Biochemist: Our target is a serine/threonine-protein phosphatase 5-like protein from rosids, possibly just one domain of it, and the binder is a nanobody.

Target sequence: MLYCKGAAHKFTQAIELYTQAIELNDKNVVYYANRAFAHLRLEEYGSAIQDATKAIEVDPKYSKGYYRRGAAHLAMGKFKEALKDFQQVKKICPNDIDASKKLKEC

Starting nanobody: QVQLAESGGGLVQAGGSLRLSCAASGRLDTFNAIGWFRQAPGKERDFVAGILNKFGFRYYADSVKGRFTITRDNYKNTLYLQMDSLKPEDTAVYYCKGVRRISSSSGKYEVWGQGTLVTVSS

In silico complex, binder last:
């Protein structure tokens, strides 16, 4: 079943927006993390992992990079990989309630 | 190939204003994104401001928000950077950059101008 075209259209536009931003400036971790999120919302988990991994490469202390990758792994049933990523989120942000919840889901 | 040439740099006192121009030898609207970067002595080239051509979306580095304004004139094929409330830390060589997606690959075509020096004295 396809997504509602209105919702999918918004995330497709966001992906193109951040793609153009990255083409101009490839050093901003937020663009990669936001593109990963848009891919997650479209259930494009491979692309989400790629972008989240790029975000981690740009800034290894940016917790949302690990959060996005962990979420994609979890959705794919890759529980060991998701656990490692959410543990890293907790290491960076010990009081992150969302990451604690995701760890329990693993 | 489209070439880019910056002008308008110079010496200005802190709090002053300056407008940079980037003249293109061809159409600016063939770029997927265009923008300004700057490089202070001994530092890496950092993003300043950009325009995403498909959306017309303009965006800025946090350090210049509210002080700098990027605009373009597609008739004159010129990109501008209006710099207000200048600070000594804005001292740098300013470069314009254009990026076009290569349709036959996942690669990109980049072009840079030669740079124009902006010096902000305290």

How does it sit, numbering each chain sequentially rather than by an antibody scheme?

Structural biologist: It covers a mostly helical patch. Its Ala33, Phe37, Lys97 and Val99 gather around target Leu24, while CDR2 lies over target Leu17 and Ala21. Nanobody Arg101 forms salt bridges with target Glu16 and Glu23. All structures and binding changes here are computed, and none is confirmed by measurement. Each mutant is compared with the baseline, the best design so far.

Biochemist: Take serine in place of Asn32, methionine in place of Gly35 and tyrosine in place of Arg101. Besides the arginine's bridges, Asn32 grazes target Gln20 and Glu23, and Gly35 grazes target Leu24.

Structural biologist: That is predicted to destabilize the complex greatly, leaving no reliable pose. Lost charge pairing or crowding near target Leu24 could be responsible.

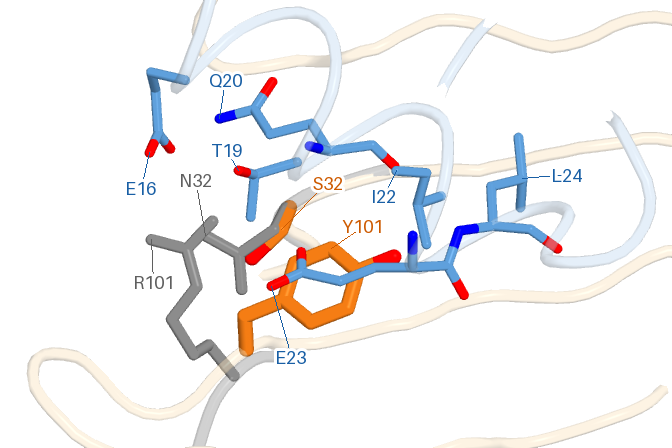
Tyrosine in place of Arg101 and serine in place of Asn32, overlaid on the earlier pose, with old side chains gray, new ones orange and target residues, including Glu16, Gln20 and Glu23, blue. Throughout, dashed lines are the polar contacts of just the one model drawn; only those that persist from model to model count as bonds in the text.

Biochemist: What about tyrosine in place of Val99, which rests against target Glu23 and Leu24?

Structural biologist: A large predicted loss, with no convincing placement of the nanobody. The ring is probably too big for the space valine fills.

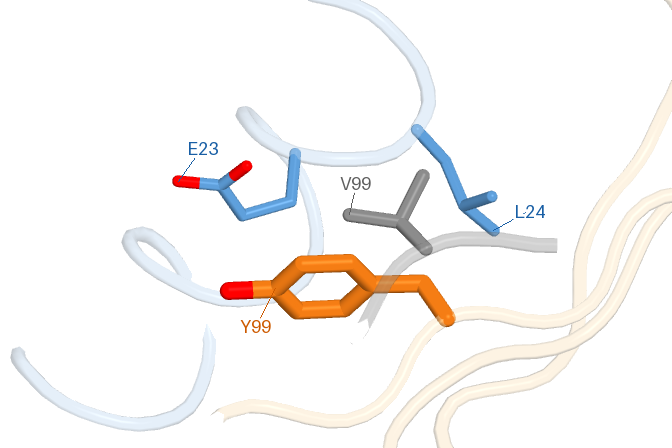
Tyrosine in place of Val99, beside target Glu23 and Leu24.

Biochemist: Consider valine in place of Phe57, phenylalanine in place of Tyr59 and isoleucine in place of Lys108. On the target, the first meets Leu17, the second Ala21 and Tyr31, and the third just reaches Glu23.

Structural biologist: These are predicted to be beneficial and become the baseline. Val57 only brushes target Leu17, Phe59 keeps the same partners, and Ile108 and Arg101 press against target Glu23. Closer packing there may help, though no mutation is isolated.

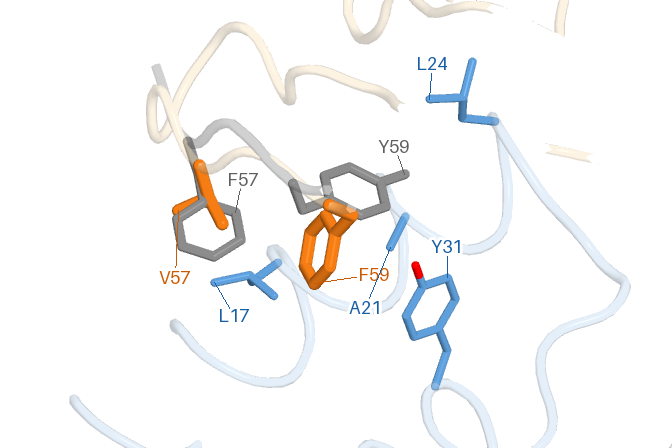
Phenylalanine in place of Tyr59 and valine in place of Phe57, with target Leu17, Ala21 and Tyr31.

Biochemist: And tryptophan in place of Leu52, glutamate in place of Phe59 and methionine in place of Ile108? Leu52 covers target Leu17, Gln20 and Ala21, and the others sit as you just described.

Structural biologist: Predicted to be strongly deleterious, and the pose becomes uncertain. Extra bulk at 52 or a charge beside target Ala21 might disrupt this largely nonpolar patch.

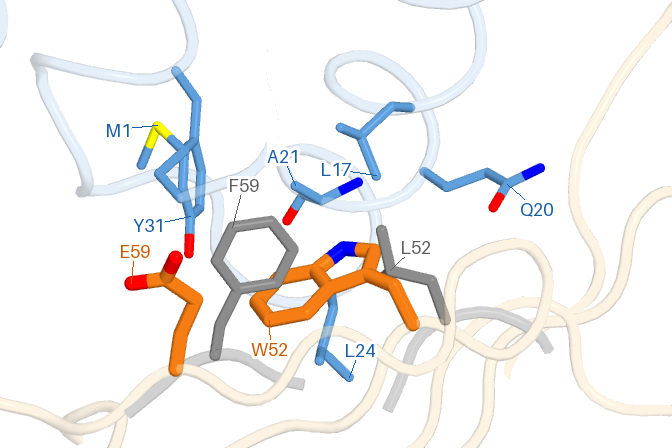
Tryptophan in place of Leu52 and glutamate in place of Phe59, with target Leu17, Gln20, Ala21 and Tyr31.

Biochemist: What does glutamine in place of Phe59 do alone, where the ring meets target Ala21 and Tyr31?

Structural biologist: It is predicted to be neutral, so Phe59 stays. Glutamine hydrogen-bonds to target Tyr31, and nanobody Val57 settles onto target Leu17, perhaps compensating for the ring.

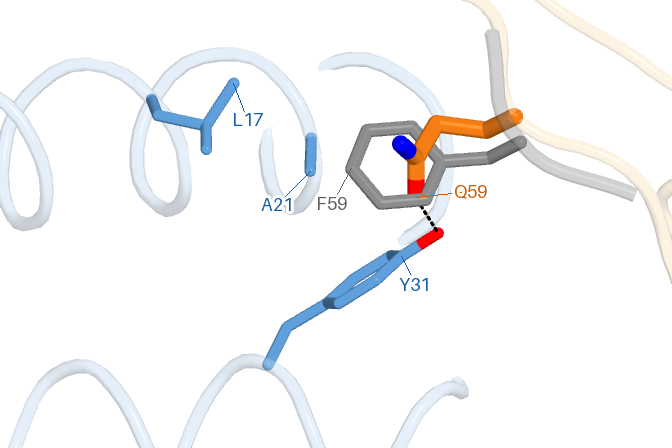
Glutamine in place of Phe59, with target Leu17, Ala21 and Tyr31.

Biochemist: Suppose we have tyrosine in place of Leu52, threonine in place of Lys54 and valine in place of Ile108. Leu52 lies across the target helix, Lys54 skims target Glu16 and Gln20, and Ile108 meets target Glu23.

Structural biologist: The predicted loss is large. Yet Tyr52 adds target Leu24, Thr54 hydrogen-bonds to target Gln20, and Val108 keeps its partner. Nanobody Phe55 trades target Gln20 for Gln13, so the larger ring may displace CDR2. New contacts need not mean a better fit.

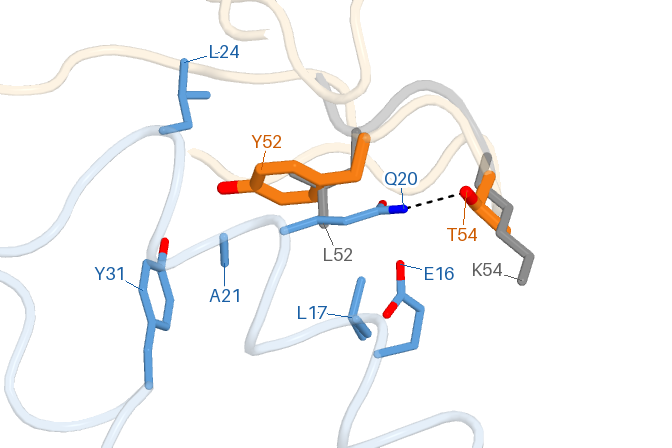
Tyrosine in place of Leu52 and threonine in place of Lys54, with target Glu16, Leu17, Gln20 and Leu24.

Biochemist: How about leucine in place of Ile34, which lightly touches target Leu24?

Structural biologist: It is predicted to stabilize the complex and is carried forward. Leu34 touches just as lightly, while nanobody Phe37 and Arg101 lose packing against target Asn25 and Glu23, respectively. The contacts don't explain the gain.

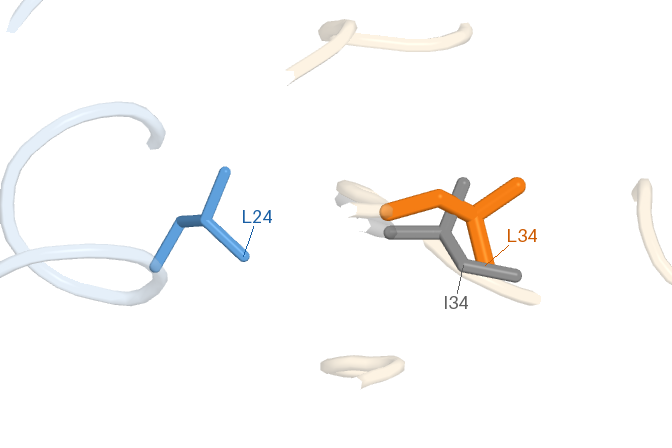
Leucine in place of Ile34, near target Leu24.

Biochemist: Take leucine in place of Asp29, aspartate in place of Gly56 and tyrosine in place of Phe59. Only Phe59 has steady partners, target Ala21 and Tyr31.

Structural biologist: That mutant is predicted to be deleterious. Tyr59 keeps target Tyr31 but loses Ala21, and nanobody Phe47 leaves target Leu24. The hydroxyl may shift the ring, although the other mutations, still out of contact, could alter the loops.

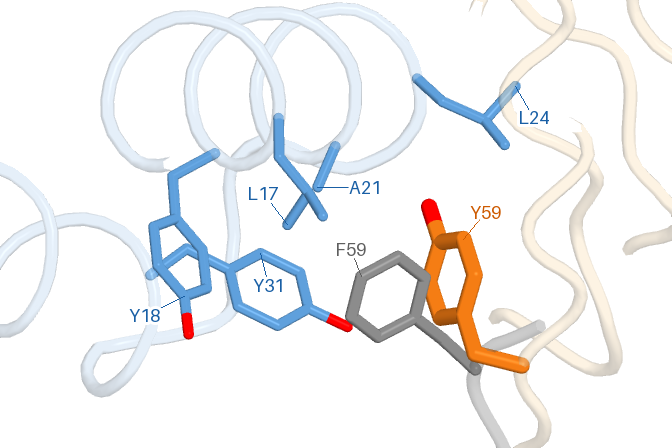
Tyrosine in place of Phe59, with target Ala21, Leu24 and Tyr31.

Biochemist: What of arginine in place of Asn32, isoleucine in place of Asn53 and aspartate in place of Gly107? Asn32 brushes target Gln20, and the others make no lasting contact.

Structural biologist: A predicted gain, and the new baseline. Arg32 lies along target Gln20 and takes over the salt bridge to target Glu23 from nanobody Arg101. Nanobody Lys54 now pairs with target Glu16. Better pairing with these acids is a plausible cause, but Ile53 and Asp107 might contribute without touching the target.

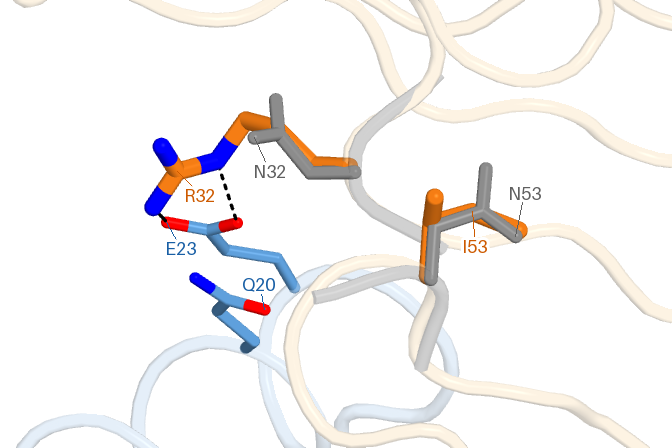
Arginine in place of Asn32 and isoleucine in place of Asn53, with target Gln20 and Glu23.

Biochemist: And isoleucine in place of Glu110, which has no regular target partner?

Structural biologist: Essentially no predicted change, so it isn't kept. Ile110 only grazes target Glu23, probably too lightly to matter.

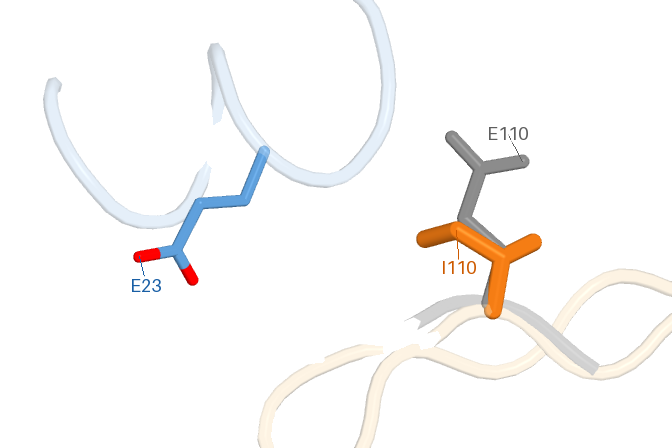
Isoleucine in place of Glu110, near target Glu23.

Biochemist: Combine that mutation with alanine in place of Lys54 and threonine in place of Ser106. Lys54 bridges to target Glu16, while Ser106 is out of contact.

Structural biologist: The combination is predicted to be neutral, and the baseline stands. Ala54 loses contact, but nanobody Arg32 picks up a bridge to target Glu16, which may cover for the lysine.

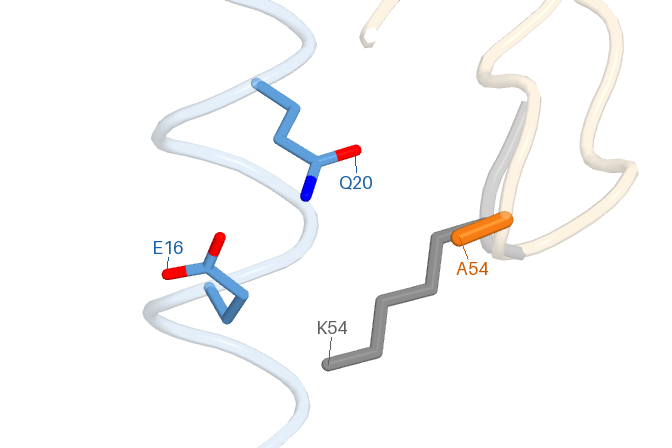
Alanine in place of Lys54, with target Glu16 and Gln20.

Biochemist: Consider phenylalanine in place of Leu34, alanine in place of Gly50 and methionine in place of Leu52. The first two skim target Leu24, and Leu52 covers target Leu17, Gln20 and Ala21.

Structural biologist: Together they are predicted to destabilize the complex. Each keeps its partners, but the neighbors change. Nanobody Val57 and Phe59 gain target Leu17 and Tyr18, while Phe47 and Phe55 lose target Leu24 and Gln20, respectively. The added volume may seat the nanobody less comfortably.

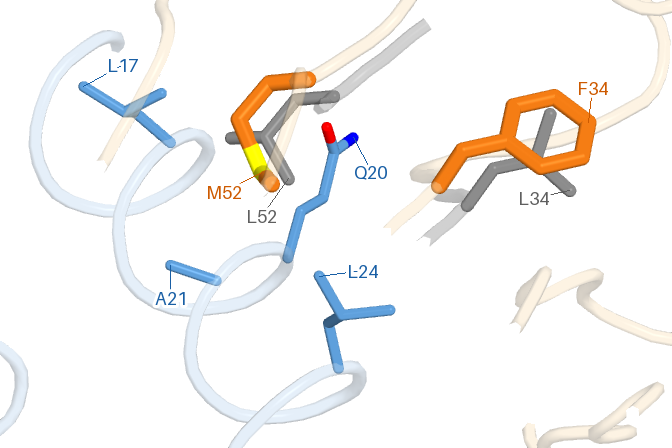
Methionine in place of Leu52 and phenylalanine in place of Leu34, with target Leu17, Gln20, Ala21 and Leu24.

Biochemist: What about tyrosine in place of Gly50, histidine in place of Phe55 and isoleucine in place of Phe59? Gly50 borders target Leu24, Phe55 spans target Glu16, Leu17 and Gln20, and Phe59 meets target Ala21 and Tyr31.

Structural biologist: A heavy predicted loss, without a dependable pose. There may be no room for a ring at 50, and replacing both phenylalanines could remove useful nonpolar surface.

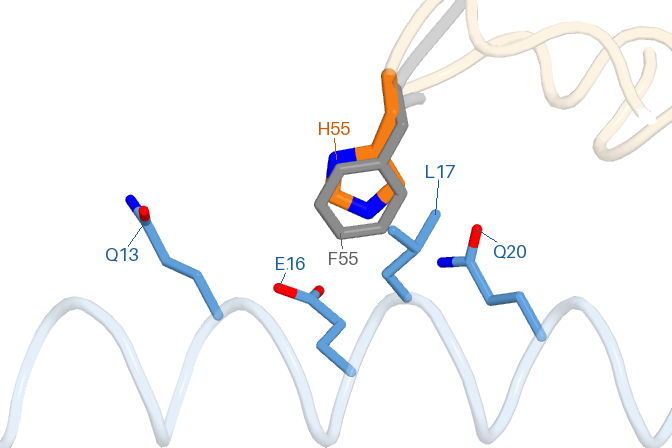
Histidine in place of Phe55, with target Glu16, Leu17 and Gln20.

Biochemist: And isoleucine in place of Ala33, serine in place of Gly35 and asparagine in place of Phe55? Ala33 sits against target Leu24, Gly35 grazes it, and Phe55 spans the same stretch of helix.

Structural biologist: This is predicted to be severely deleterious, and no clear binding arrangement emerges. I suspect crowding around target Leu24, loss of the aromatic ring, or both.

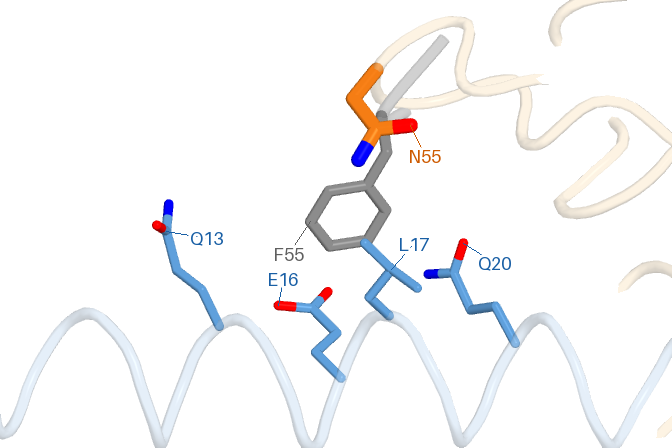
Asparagine in place of Phe55, overlaid on the earlier pose, with target Glu16, Leu17 and Gln20.

Biochemist: Take lysine in place of Arg32, phenylalanine in place of Leu34 and phenylalanine in place of Gly50. Arg32 engages target Gln20 and Glu23, and the others brush target Leu24.

Structural biologist: They are predicted to destabilize the complex sharply. The pose is too uncertain to read contacts from. Lysine preserves the charge, so the added rings seem likelier causes, though the effects can't be separated.

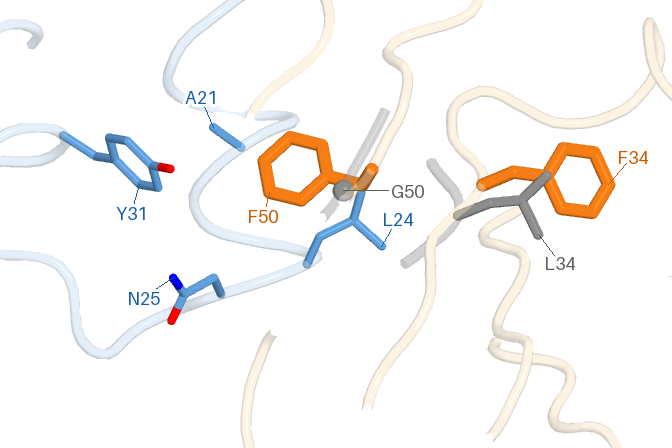
Phenylalanine in place of both Gly50 and Leu34, with target Ala21, Leu24 and Asn25.

Biochemist: What happens with lysine in place of Leu34, leucine in place of Phe55 and leucine in place of Lys97? The first two sit as before, and Lys97 lies against target Leu24 and hydrogen-bonds to its backbone.

Structural biologist: A large predicted loss. Lys34 and Leu97 only skim target Leu24, the hydrogen bond is gone, and Leu55 retains just target Leu17. Nanobody Phe37 also loses target Leu24. Leucine's side chain offers neither a hydrogen-bond donor nor a broad ring, which may loosen both ends of the interface.

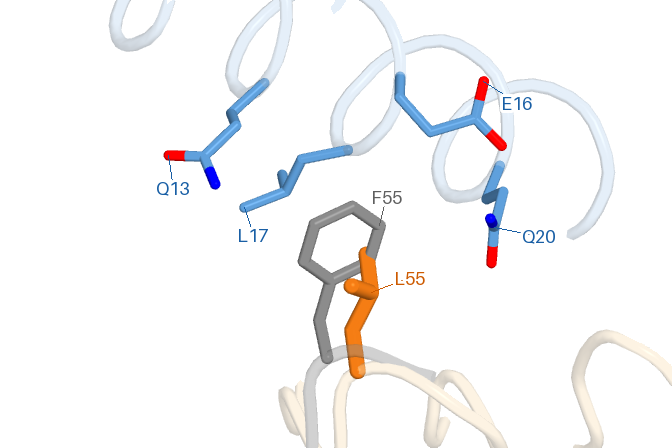
Leucine in place of Phe55, with target Glu16, Leu17 and Gln20.

Biochemist: How does threonine in place of Ser106 fare alone? The serine has no steady target contact.

Structural biologist: It is predicted to be neutral and isn't adopted. Threonine doesn't engage the target either.

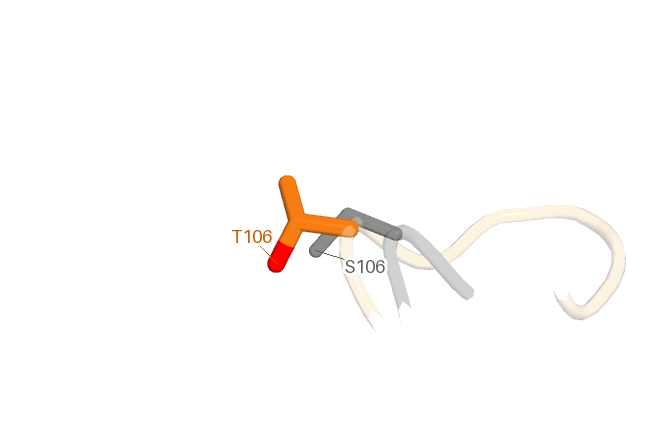
Threonine in place of Ser106, with no target residue close enough to draw.

Biochemist: Consider proline in place of Gly35, isoleucine in place of Val99 and leucine in place of Ile108. Gly35 borders target Leu24, Ile108 meets target Glu23, and Val99 touches both.

Structural biologist: That set is predicted to be highly deleterious. Pro35 presses on target Leu24, as do nanobody Leu52 and Phe59, but Ile99 and Phe37 lose it. Leu108 keeps target Glu23, while Leu52 leaves target Leu17. Proline may distort the strand and rearrange the pocket, though the other mutations could contribute.

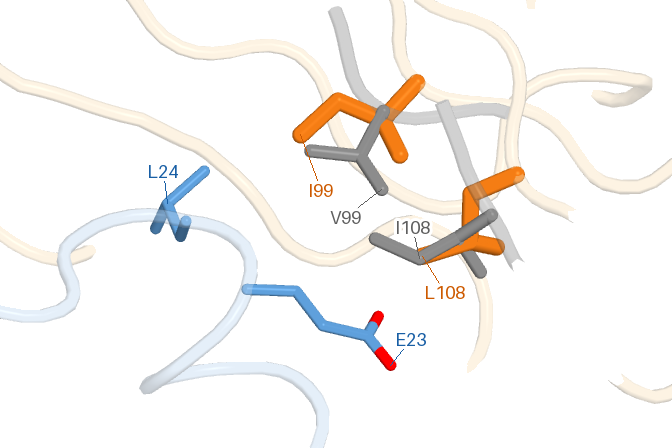
Isoleucine in place of Val99 and leucine in place of Ile108, with target Glu23 and Leu24.

Biochemist: And glycine in place of Ser104, which makes no persistent contact?

Structural biologist: Predicted binding is about the same, so serine stays. Glycine finds no partner either, suggesting this position lies outside the interface.

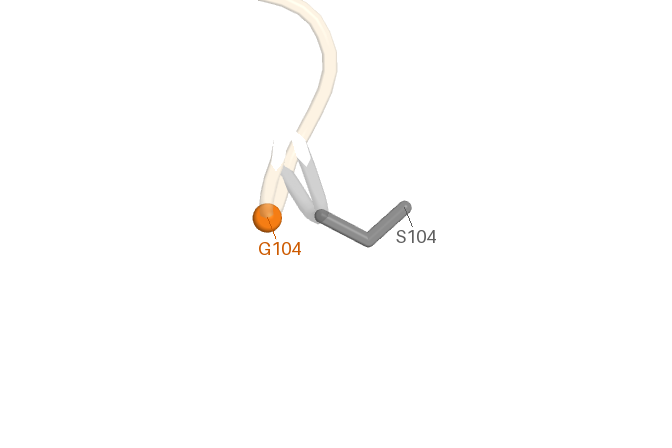
Glycine in place of Ser104, with no target residue near enough to show.

Biochemist: Which design comes out best overall?

Structural biologist: The standing baseline, a large predicted gain over the start. It carries Arg32, Leu34, Ile53, Val57, Phe59, Asp107 and Ile108, and its interface is modelled with confidence.

Final nanobody: QVQLAESGGGLVQAGGSLRLSCAASGRLDTFRALGWFRQAPGKERDFVAGILIKFGVRFYADSVKGRFTITRDNYKNTLYLQMDSLKPEDTAVYYCKGVRRISSSSDIYEVWGQGTLVTVSS

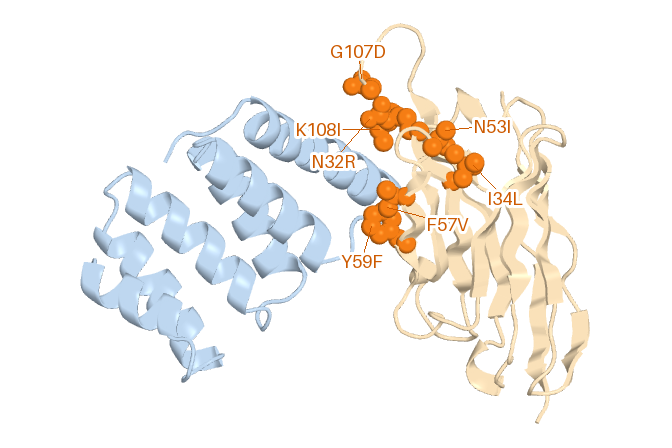
The whole final complex, with the target pale blue, the nanobody pale orange and side chains that differ from the start as orange spheres.

Biochemist: So what does this target want from a binder?

Structural biologist: The predictions favor a snug pocket for target Leu24, built from the nanobody's compact Ala33 and Val99, aromatic Phe37 and Phe47, and Lys97 donating a hydrogen bond to the target backbone. Along the helix they favor Leu52 over target Leu17, Gln20 and Ala21, with the ring of nanobody Phe55 alongside. Position 59 can meet target Tyr31 with either phenylalanine or a hydrogen-bonding glutamine.

For target Glu16 and Glu23, they favor positive partners, here Arg32 and the apparently replaceable Lys54, with nonpolar Ile108 against target Glu23. Leucine is preferred to isoleucine at nanobody position 34, for unclear reasons, while 104, 106 and 110 tolerate the mutations tried.

The main thing to avoid is extra bulk around target Leu24, shown most directly by tyrosine at 99. Mutants replacing the nanobody's Ala33, Gly35, Gly50, Leu52, Phe55 or Lys97 all give predicted losses too, but each carries several mutations, so the case against any single one is less certain.